The target was thioredoxin.

Target sequence: MGDHGNVKIVTDKSDLEKILKDAGGKLVIIDFSAKWCGPCKNIHPKYTALSSQYSDAVFLTVDVDDAEEIAAAYDVSSMPTFVFVKNGKSVERFSGANPTKLEEMINKLK

Starting nanobody (VHH) sequence: ELQLVESGGGLVQAGGSLTVSCAASGRTSSIRRMGWSRQAPGKERELVAVIYRLGILSVADTVKGRFTISRDNAKNTLYLQMNSLKPEDTAMYYCAAGVGSGKPYDYWGQGTQVTVSG

This is the structural model for those sequences.
């Protein structure tokens, strides 16, 4: 996963908490992913493109193999899982590489 | 030092179900991820499903909704429940385990054949 667009990779839980606080009222999307997750790789180009298209939102990626503390804190069970955060609160989530639903959810919550 | 032995393969009719198992022995505490890959004749090996140390899983789009990966930690056994089987699911199914970060898997079983007749 070399092309990140405006996507930030987060490994440390305290860094994530700071990002969520600094985002204020902006929509934050957290993509729970892994290096060898086929569906994650399939949706990644769309996620990256969306990060450039929706510059008012914050796009994050968390690798569950590298960032177990964050993955555990969000009770993730399958990949990819997209968690939508606003004002520090998880307001929606869904699992699966569904690019249409991803964009629809961003438009709904932005 | 880590050994993986698959079982449960066989012949099944299209639309049927089958569960394959993988018993792990040896240095099982070092496992970061386990999963199933498959290889049909003349094709590249395909990642089917992976389960990570926290129980987080991913399943290939080609089998999503039909295949379920699970693990019994007490028995060090990995399972793949295959439902709604299609002839294109015919392949040698390999159990694999990864202990490092450089590649998905470091250890492989010998495989178990699944044949789906249509």
């Amino acid at each position: 996963m070399g092309d990140h667009g405006n996507v930030k990779i987060v490994t440390d839980k305290s860094d994530l908490e700071k990002i969520l606080k600094d985002a204020g009222g902006k929509l934050v999307i957290i993509d729970f992913s892994a290096k060898w997750c086929g569906p994650c790789k399939n949706i990644h180009p769309k996620y990256t493109a969306l990060s450039s298209q929706y510059s008012d939102a914050v796009f994050l990626t968390v690798d569950v193999d590298d960032a177990e503390e964050i993955a555990a804190a969000y009770d993730v069970s399958s990949m990819p899982t997209f968690v939508f955060v606003k004002n520090g609160k998880s307001v929606e989530r869904f699992s699966g590489a569904n690019p249409t639903k991803l964009e629809e959810m961003i438009n709904k919550l932005k | 030092e880590l050994q993986l032995v698959e079982s449960g393969g066989g012949l099944v009719q299209a639309g049927g179900s089958l569960t394959v198992s993988c018993a792990a022995s040896g240095r099982t505490s070092s496992i970061r991820r386990m999963g199933w890959s498959r290889q049909a004749p003349g094709k590249e090996r395909e990642l089917v499903a992976v389960i990570y140390r926290l129980g987080i899983l991913s399943v290939a789009d080609t089998v999503k909704g039909r295949f379920t990966i699970s693990r019994d930690n007490a028995k060090n056994t990995l399972y793949l429940q295959m439902n709604s089987l299609k002839p294109e699911d015919t392949a040698m199914y390999y159990c694999a385990a990864g202990v490092g970060s450089g590649k998905p898997y470091d250890y492989w079983g010998q495989g178990t054949q699944v044949t789906v007749s249509g």

All structures and binding outcomes here were predicted by computation, not measured.

## Round 1: R33K

The binder's R33 (numbered sequentially along the chain), in CDR1, lay against target W36 and formed a salt bridge with target D65. Carrying R33K, the binder was predicted to attach less firmly, so the starting design remained the template. Lysine kept the salt bridge but lost W36. Nearby contacts shifted too, and binder R32 and R53 lost their salt bridges. Charge alone seemed insufficient, perhaps because arginine's flat guanidinium group suits an indole ring better.

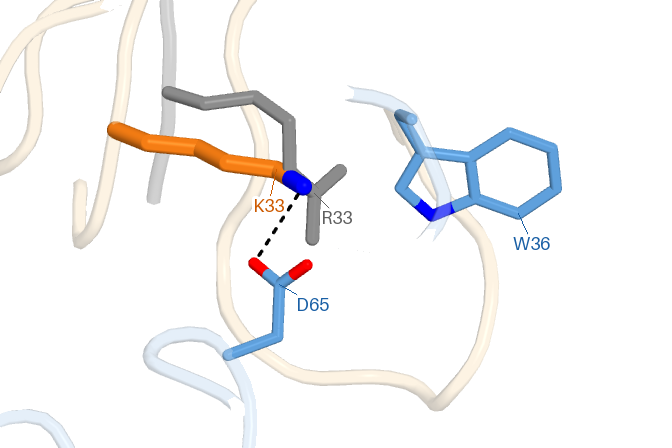
R33K beside target W36 and D65, with the old side chain in gray, the new one in orange and target residues in blue. The close-ups each come from a single predicted structure, whose polar contacts are dashed; the discussion ignores those that don't recur across predictions.

## Round 2: K103G

K103, in the binder's CDR3, only grazed target W36. Once K103G was made, the predicted grip was looser than the template's. Glycine kept the same marginal contact, so the contacts did not explain the loss, though a more flexible loop may have contributed.

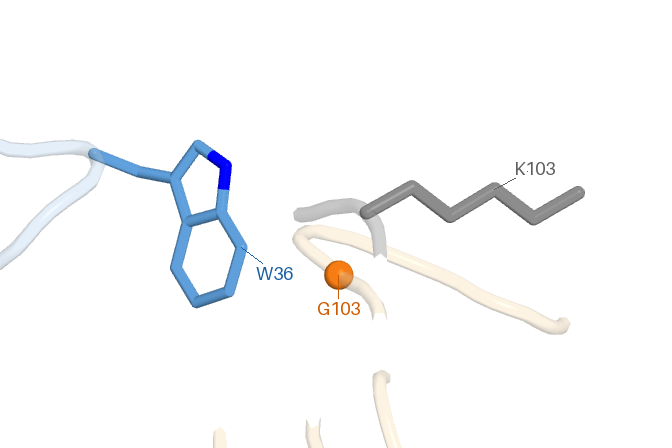
K103G near target W36.

## Round 3: K103W

The same lysine, at the edge of target W36, became tryptophan. Predicted binding after K103W was far worse than the template's. The variant could not be placed reliably on the target, possibly because the loop had no room for a bulky ring.

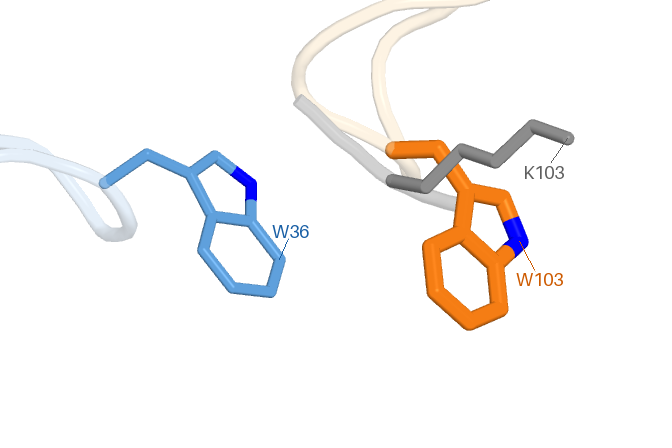
K103W with target W36.

## Round 4: L57W

Binder L57, in CDR2, made backbone-to-backbone hydrogen bonds with target S77 and M79. Carrying L57W, the binder was predicted to attach more firmly, and this variant became the template. Tryptophan preserved those bonds, added one to the backbone of target S77 and rested against S78, although binder R32 lost its hydrogen bond to the target's D65 backbone. The indole, offering both a broad face and a hydrogen-bond donor, probably reinforced the backbone pairing.

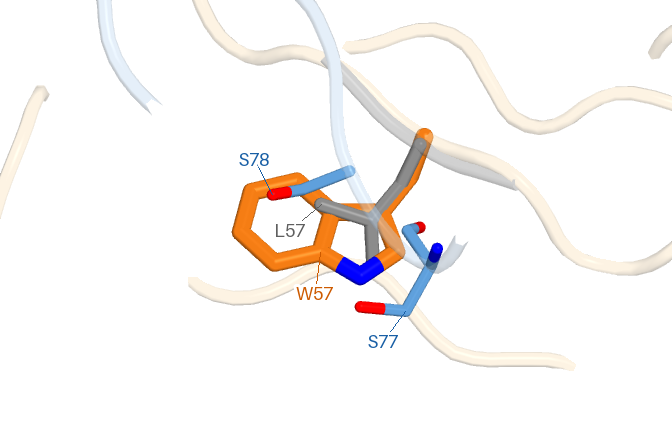
L57W beside target S77 and S78.

## Round 5: L54V

L54, in the binder's CDR2, touched target E68, A71 and A72. Once L54V was made, the binder was expected to grip more tightly, and the substitution joined L57W in the template. Valine reached only E68, but binder I56 gained target A71, binder W57 settled against target S77, and binder R32 recovered its hydrogen bond to the target's D65 backbone. The shorter side chain may have let its neighbours sit closer.

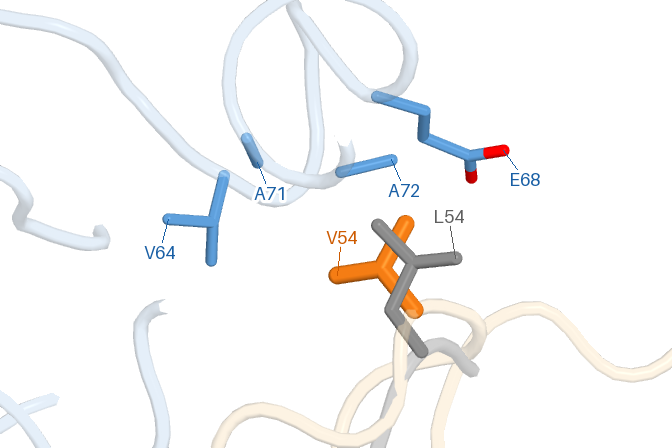
L54V among target V64, E68, A71 and A72.

## Round 6: S30G

Binder S30, in CDR1, had no consistent contact with the target. Computed binding after S30G was on par with that of the template, which kept serine. Glycine found no lasting partner either, suggesting that this side chain contributed little.

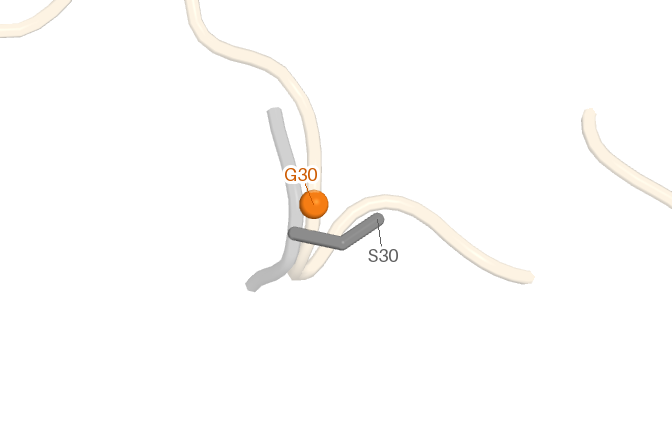
S30G, with no target residue near enough to draw.

## Round 7: I56H

The binder's I56, in CDR2, nestled among target V64, A71, V76, S78 and M79. Carrying I56H, the binder was predicted to attach far less firmly. No dependable bound arrangement emerged. This largely nonpolar pocket probably could not accommodate histidine's shape or satisfy its polar ring nitrogens.

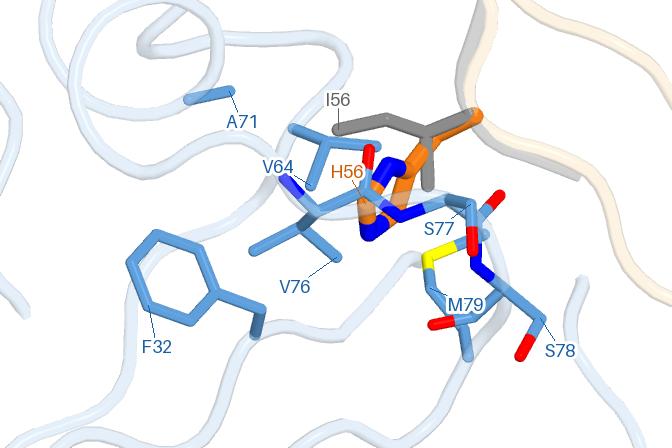
I56H laid onto the template's pose, with target F32, V64, A71, V76, S77, S78 and M79.

## Round 8: K103L

Leucine replaced binder K103, which brushed target W36. With this substitution, the modelled grip was looser than the template's. Leucine brushed W36 just as lightly, leaving no explanation in the contacts. Since glycine, tryptophan and leucine all fared worse, lysine's charge or its tolerance of solvent may have mattered.

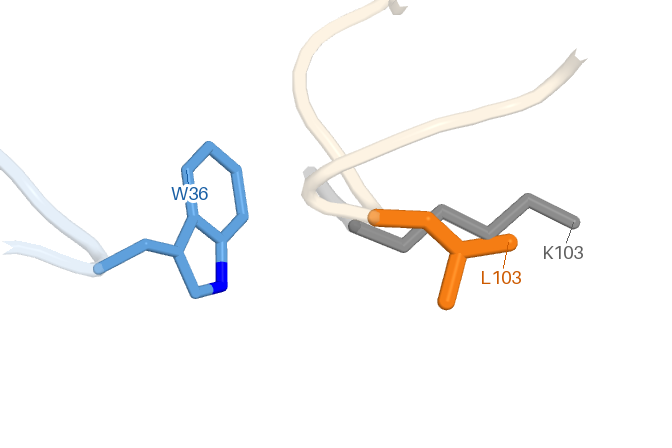
K103L near target W36.

## Round 9: W57V

Binder W57 paired with the backbone of target S77 and M79, made a further hydrogen bond to S77, and lay over S77 and S78. Predicted binding after W57V was worse than the template's. Valine kept the backbone pairing and the S78 contact but lost the other interactions with S77, while binder I56 lost target A71. A small aliphatic group apparently could not replace the indole.

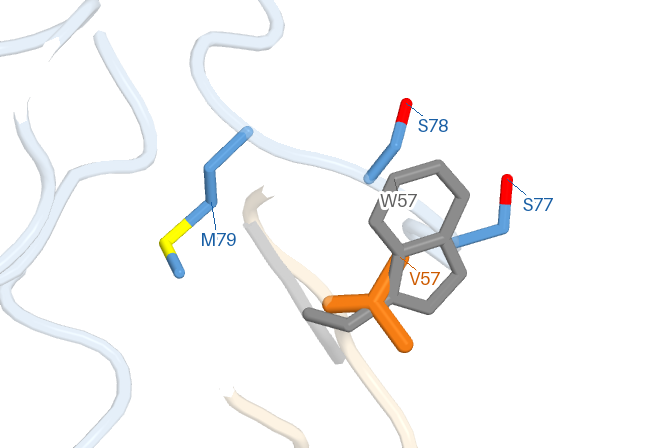
W57V beside target S77, S78 and M79.

## Round 10: P104F

P104, in the binder's CDR3, rested against target W36. Carrying P104F, the binder was expected to attach far less firmly. Its placement was too uncertain to assign contacts. Proline may both shape the loop and fit compactly against the indole, roles that the larger phenylalanine would struggle to fill.

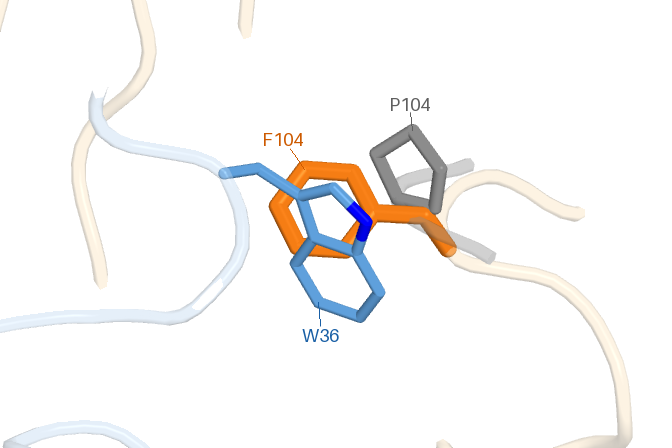
P104F laid onto the template's pose, beside target W36.

## Round 11: Y105F

Binder Y105, also in CDR3, made no persistent contact with the target. Once Y105F was made, the predicted grip was tighter, and the substitution was carried forward with L54V and L57W. Phenylalanine made no persistent contact either, so the contacts did not account for the gain. Removing the hydroxyl might have changed how CDR3 settled against the rest of the binder.

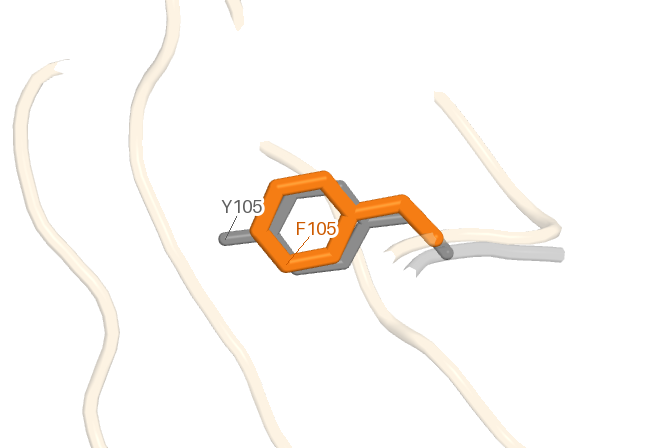
Y105F, with no target residue close enough to show.

## Round 12: R32L

In this template, the binder's CDR1 residue R32 formed salt bridges with target D65 and D66 and a hydrogen bond to the D65 backbone. Computed binding after R32L was far worse. Leucine merely skimmed D65. The likely cause was the loss of charge pairing and hydrogen bonding at this acidic loop.

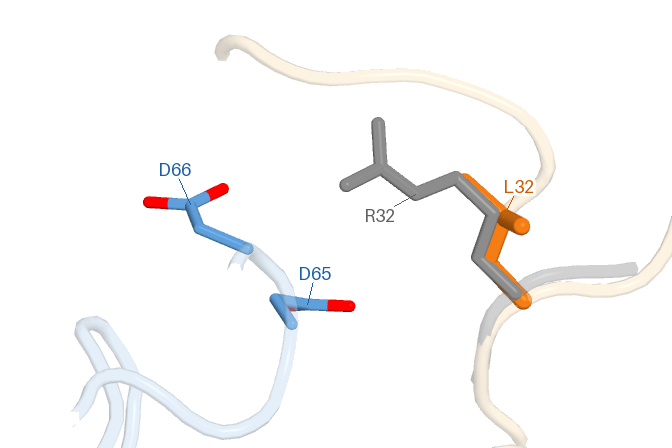
R32L facing target D65 and D66.

## Round 13: Y52T

Binder Y52, in CDR2, contacted target A34, V64, D65 and M79. Carrying Y52T, the binder was predicted to attach far less firmly. Threonine lay against target W36 instead, while binder R32 lost its salt bridges and binder V54 lost target E68. The tyrosine ring probably filled a central space and helped hold neighbouring contacts in position.

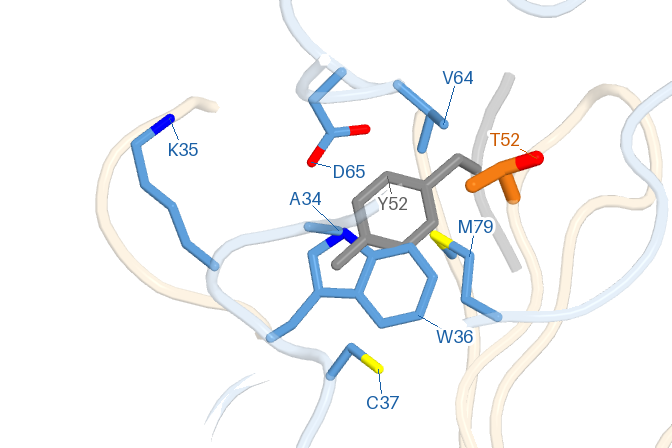
Y52T among target A34, K35, W36, C37, V64, D65 and M79.

## Round 14: Y52A

Alanine replaced the same tyrosine, which spanned target A34, V64, D65 and M79. Once Y52A was made, the modelled grip was far looser than the template's. Alanine scarcely reached V64 and D65. Binder R32 lost its salt bridge to target D65, and the framework's D61 lost its hydrogen bond to target N42. Both small replacements thus suggested a need for bulk here.

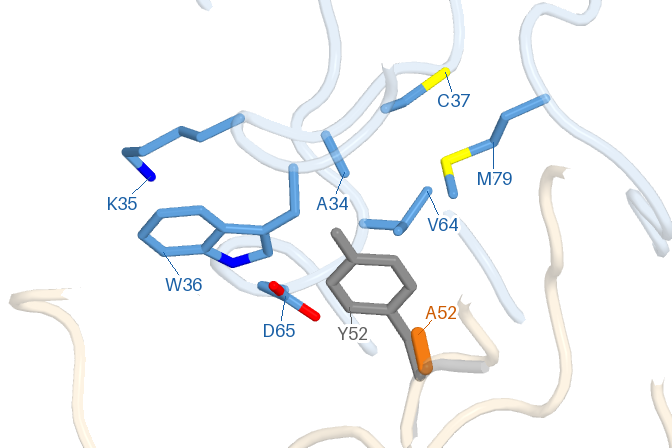
Y52A among target A34, K35, W36, C37, V64, D65 and M79.

## Round 15: R32G

Binder R32, the partner of target D65 and D66, became glycine. Predicted binding after R32G was far worse than the template's. Glycine had no stable contact with the target. That leucine and glycine both cost so much pointed to the missing arginine interactions as the shared cause.

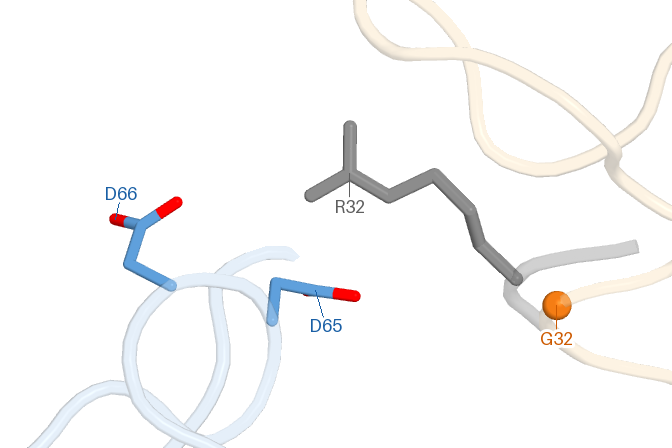
R32G facing target D65 and D66.

## Round 16: W57L

Binder W57, lying along target S77 through M79, was returned to the starting leucine. Carrying W57L, the binder was expected to attach far less firmly than the template. The backbone pairing and S78 contact survived, but the extra hydrogen bond and packing at S77 did not. This agreed with rounds 4 and 9 in suggesting that the indole itself was valuable.

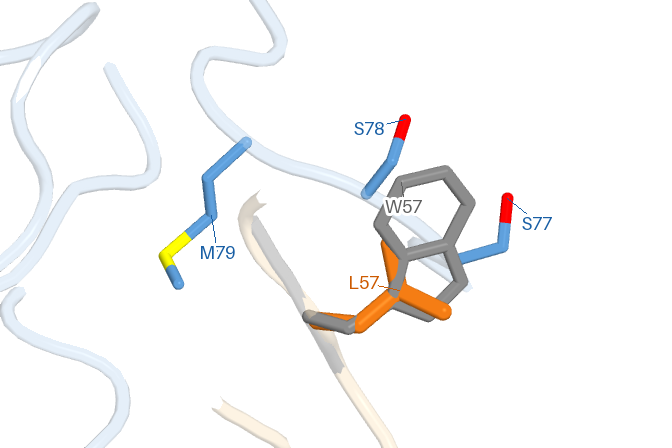
W57L beside target S77, S78 and M79.

## Round 17: V54L

Binder V54, which touched only target E68, was likewise returned to leucine. Once V54L was made, the predicted grip was looser than the template's. Leucine regained target A71 and A72, but binder I56 lost A71 and binder W57 no longer lay against target S77. This mirrored round 5: the longer side chain seemed to gain contacts at its neighbours' expense.

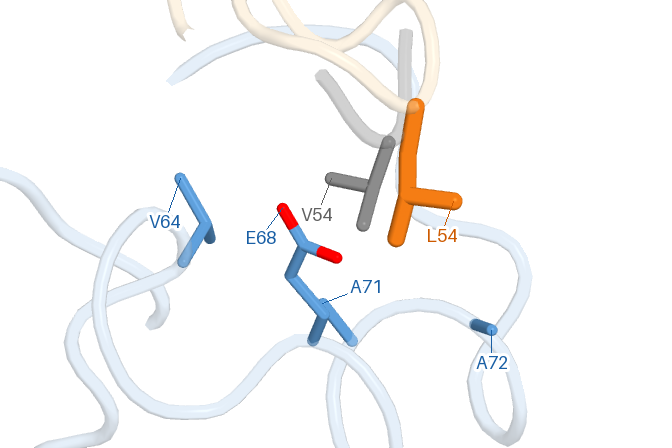
V54L among target V64, E68, A71 and A72.

## Round 18: S101Q

S101, in the binder's CDR3, made glancing contact with target K35 and W36. Computed binding after S101Q was on par with that of the template, which was retained. Glutamine also reached target D65 and D66, but all its contacts were faint, probably too faint to matter.

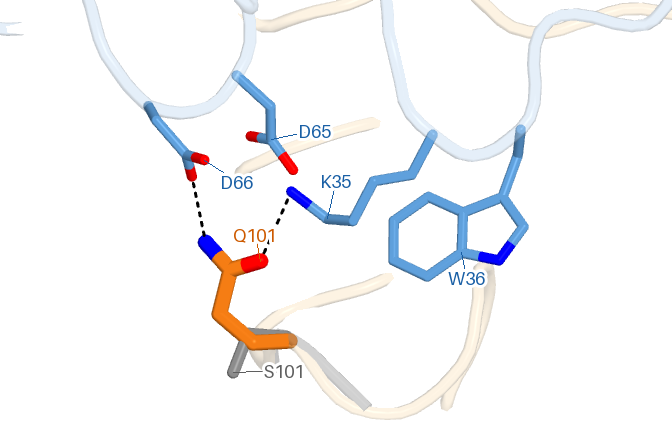
S101Q near target K35, W36, D65 and D66.

## Round 19: R33N

Binder R33 still lay against target W36 and paired with target D65. Carrying R33N, the binder was predicted to attach far less firmly. No trustworthy model of the complex resulted. Short, neutral asparagine probably could fill neither role, whereas lysine had at least kept the salt bridge.

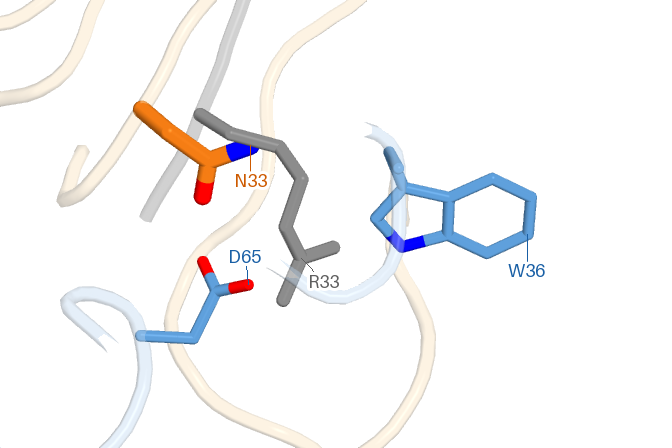
R33N beside target W36 and D65.

## The best design

The template from round 11, carrying L54V, L57W and Y105F, ranked highest and was predicted to bind far better than the start. Its interface was modelled with confidence.

Final sequence: ELQLVESGGGLVQAGGSLTVSCAASGRTSSIRRMGWSRQAPGKERELVAVIYRVGIWSVADTVKGRFTISRDNAKNTLYLQMNSLKPEDTAMYYCAAGVGSGKPFDYWGQGTQVTVSG

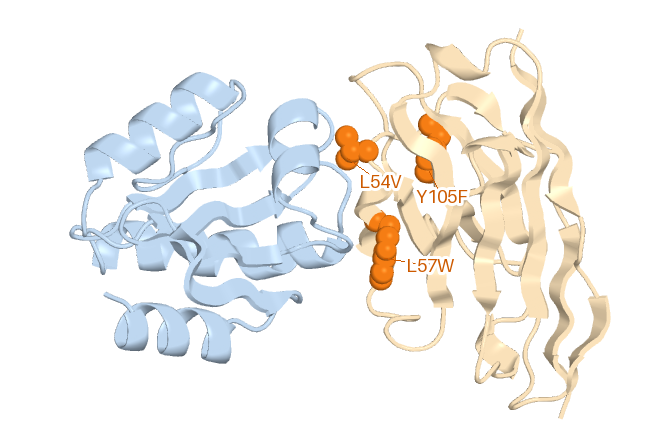
The whole final complex, with the target in pale blue, the binder in pale orange and the side chains that differ from the start as orange spheres.

## What this target wants from a binder

The predictions favored arginine at binder positions 32 and 33, facing the target's acidic D65 and D66, with R33 also covering target W36. Neutral replacements were very costly, and even lysine fell short at 33. Binder P104 and framework L47 also met W36.

In CDR2, the predictions favored a large aromatic at 52, an aliphatic isoleucine at 56 for the pocket around target V64, V76 and M79, and tryptophan at 57 to supplement the backbone pairing with target S77 and M79. At 54, compact valine was preferred although leucine touched more of the target. Binder R53, S58 and D61 engaged target E68, C37 with M79, and N42 respectively, but were never varied.

The changes to avoid, by these predictions, were shrinking binder Y52 or W57, putting histidine at 56, and introducing bulky aromatics at 103 or 104. Positions 30 and 101 each tolerated the one substitution tried. Sparse contact did not always mean freedom to vary, however: lysine was preferred to every replacement tried at 103, and phenylalanine to tyrosine at 105.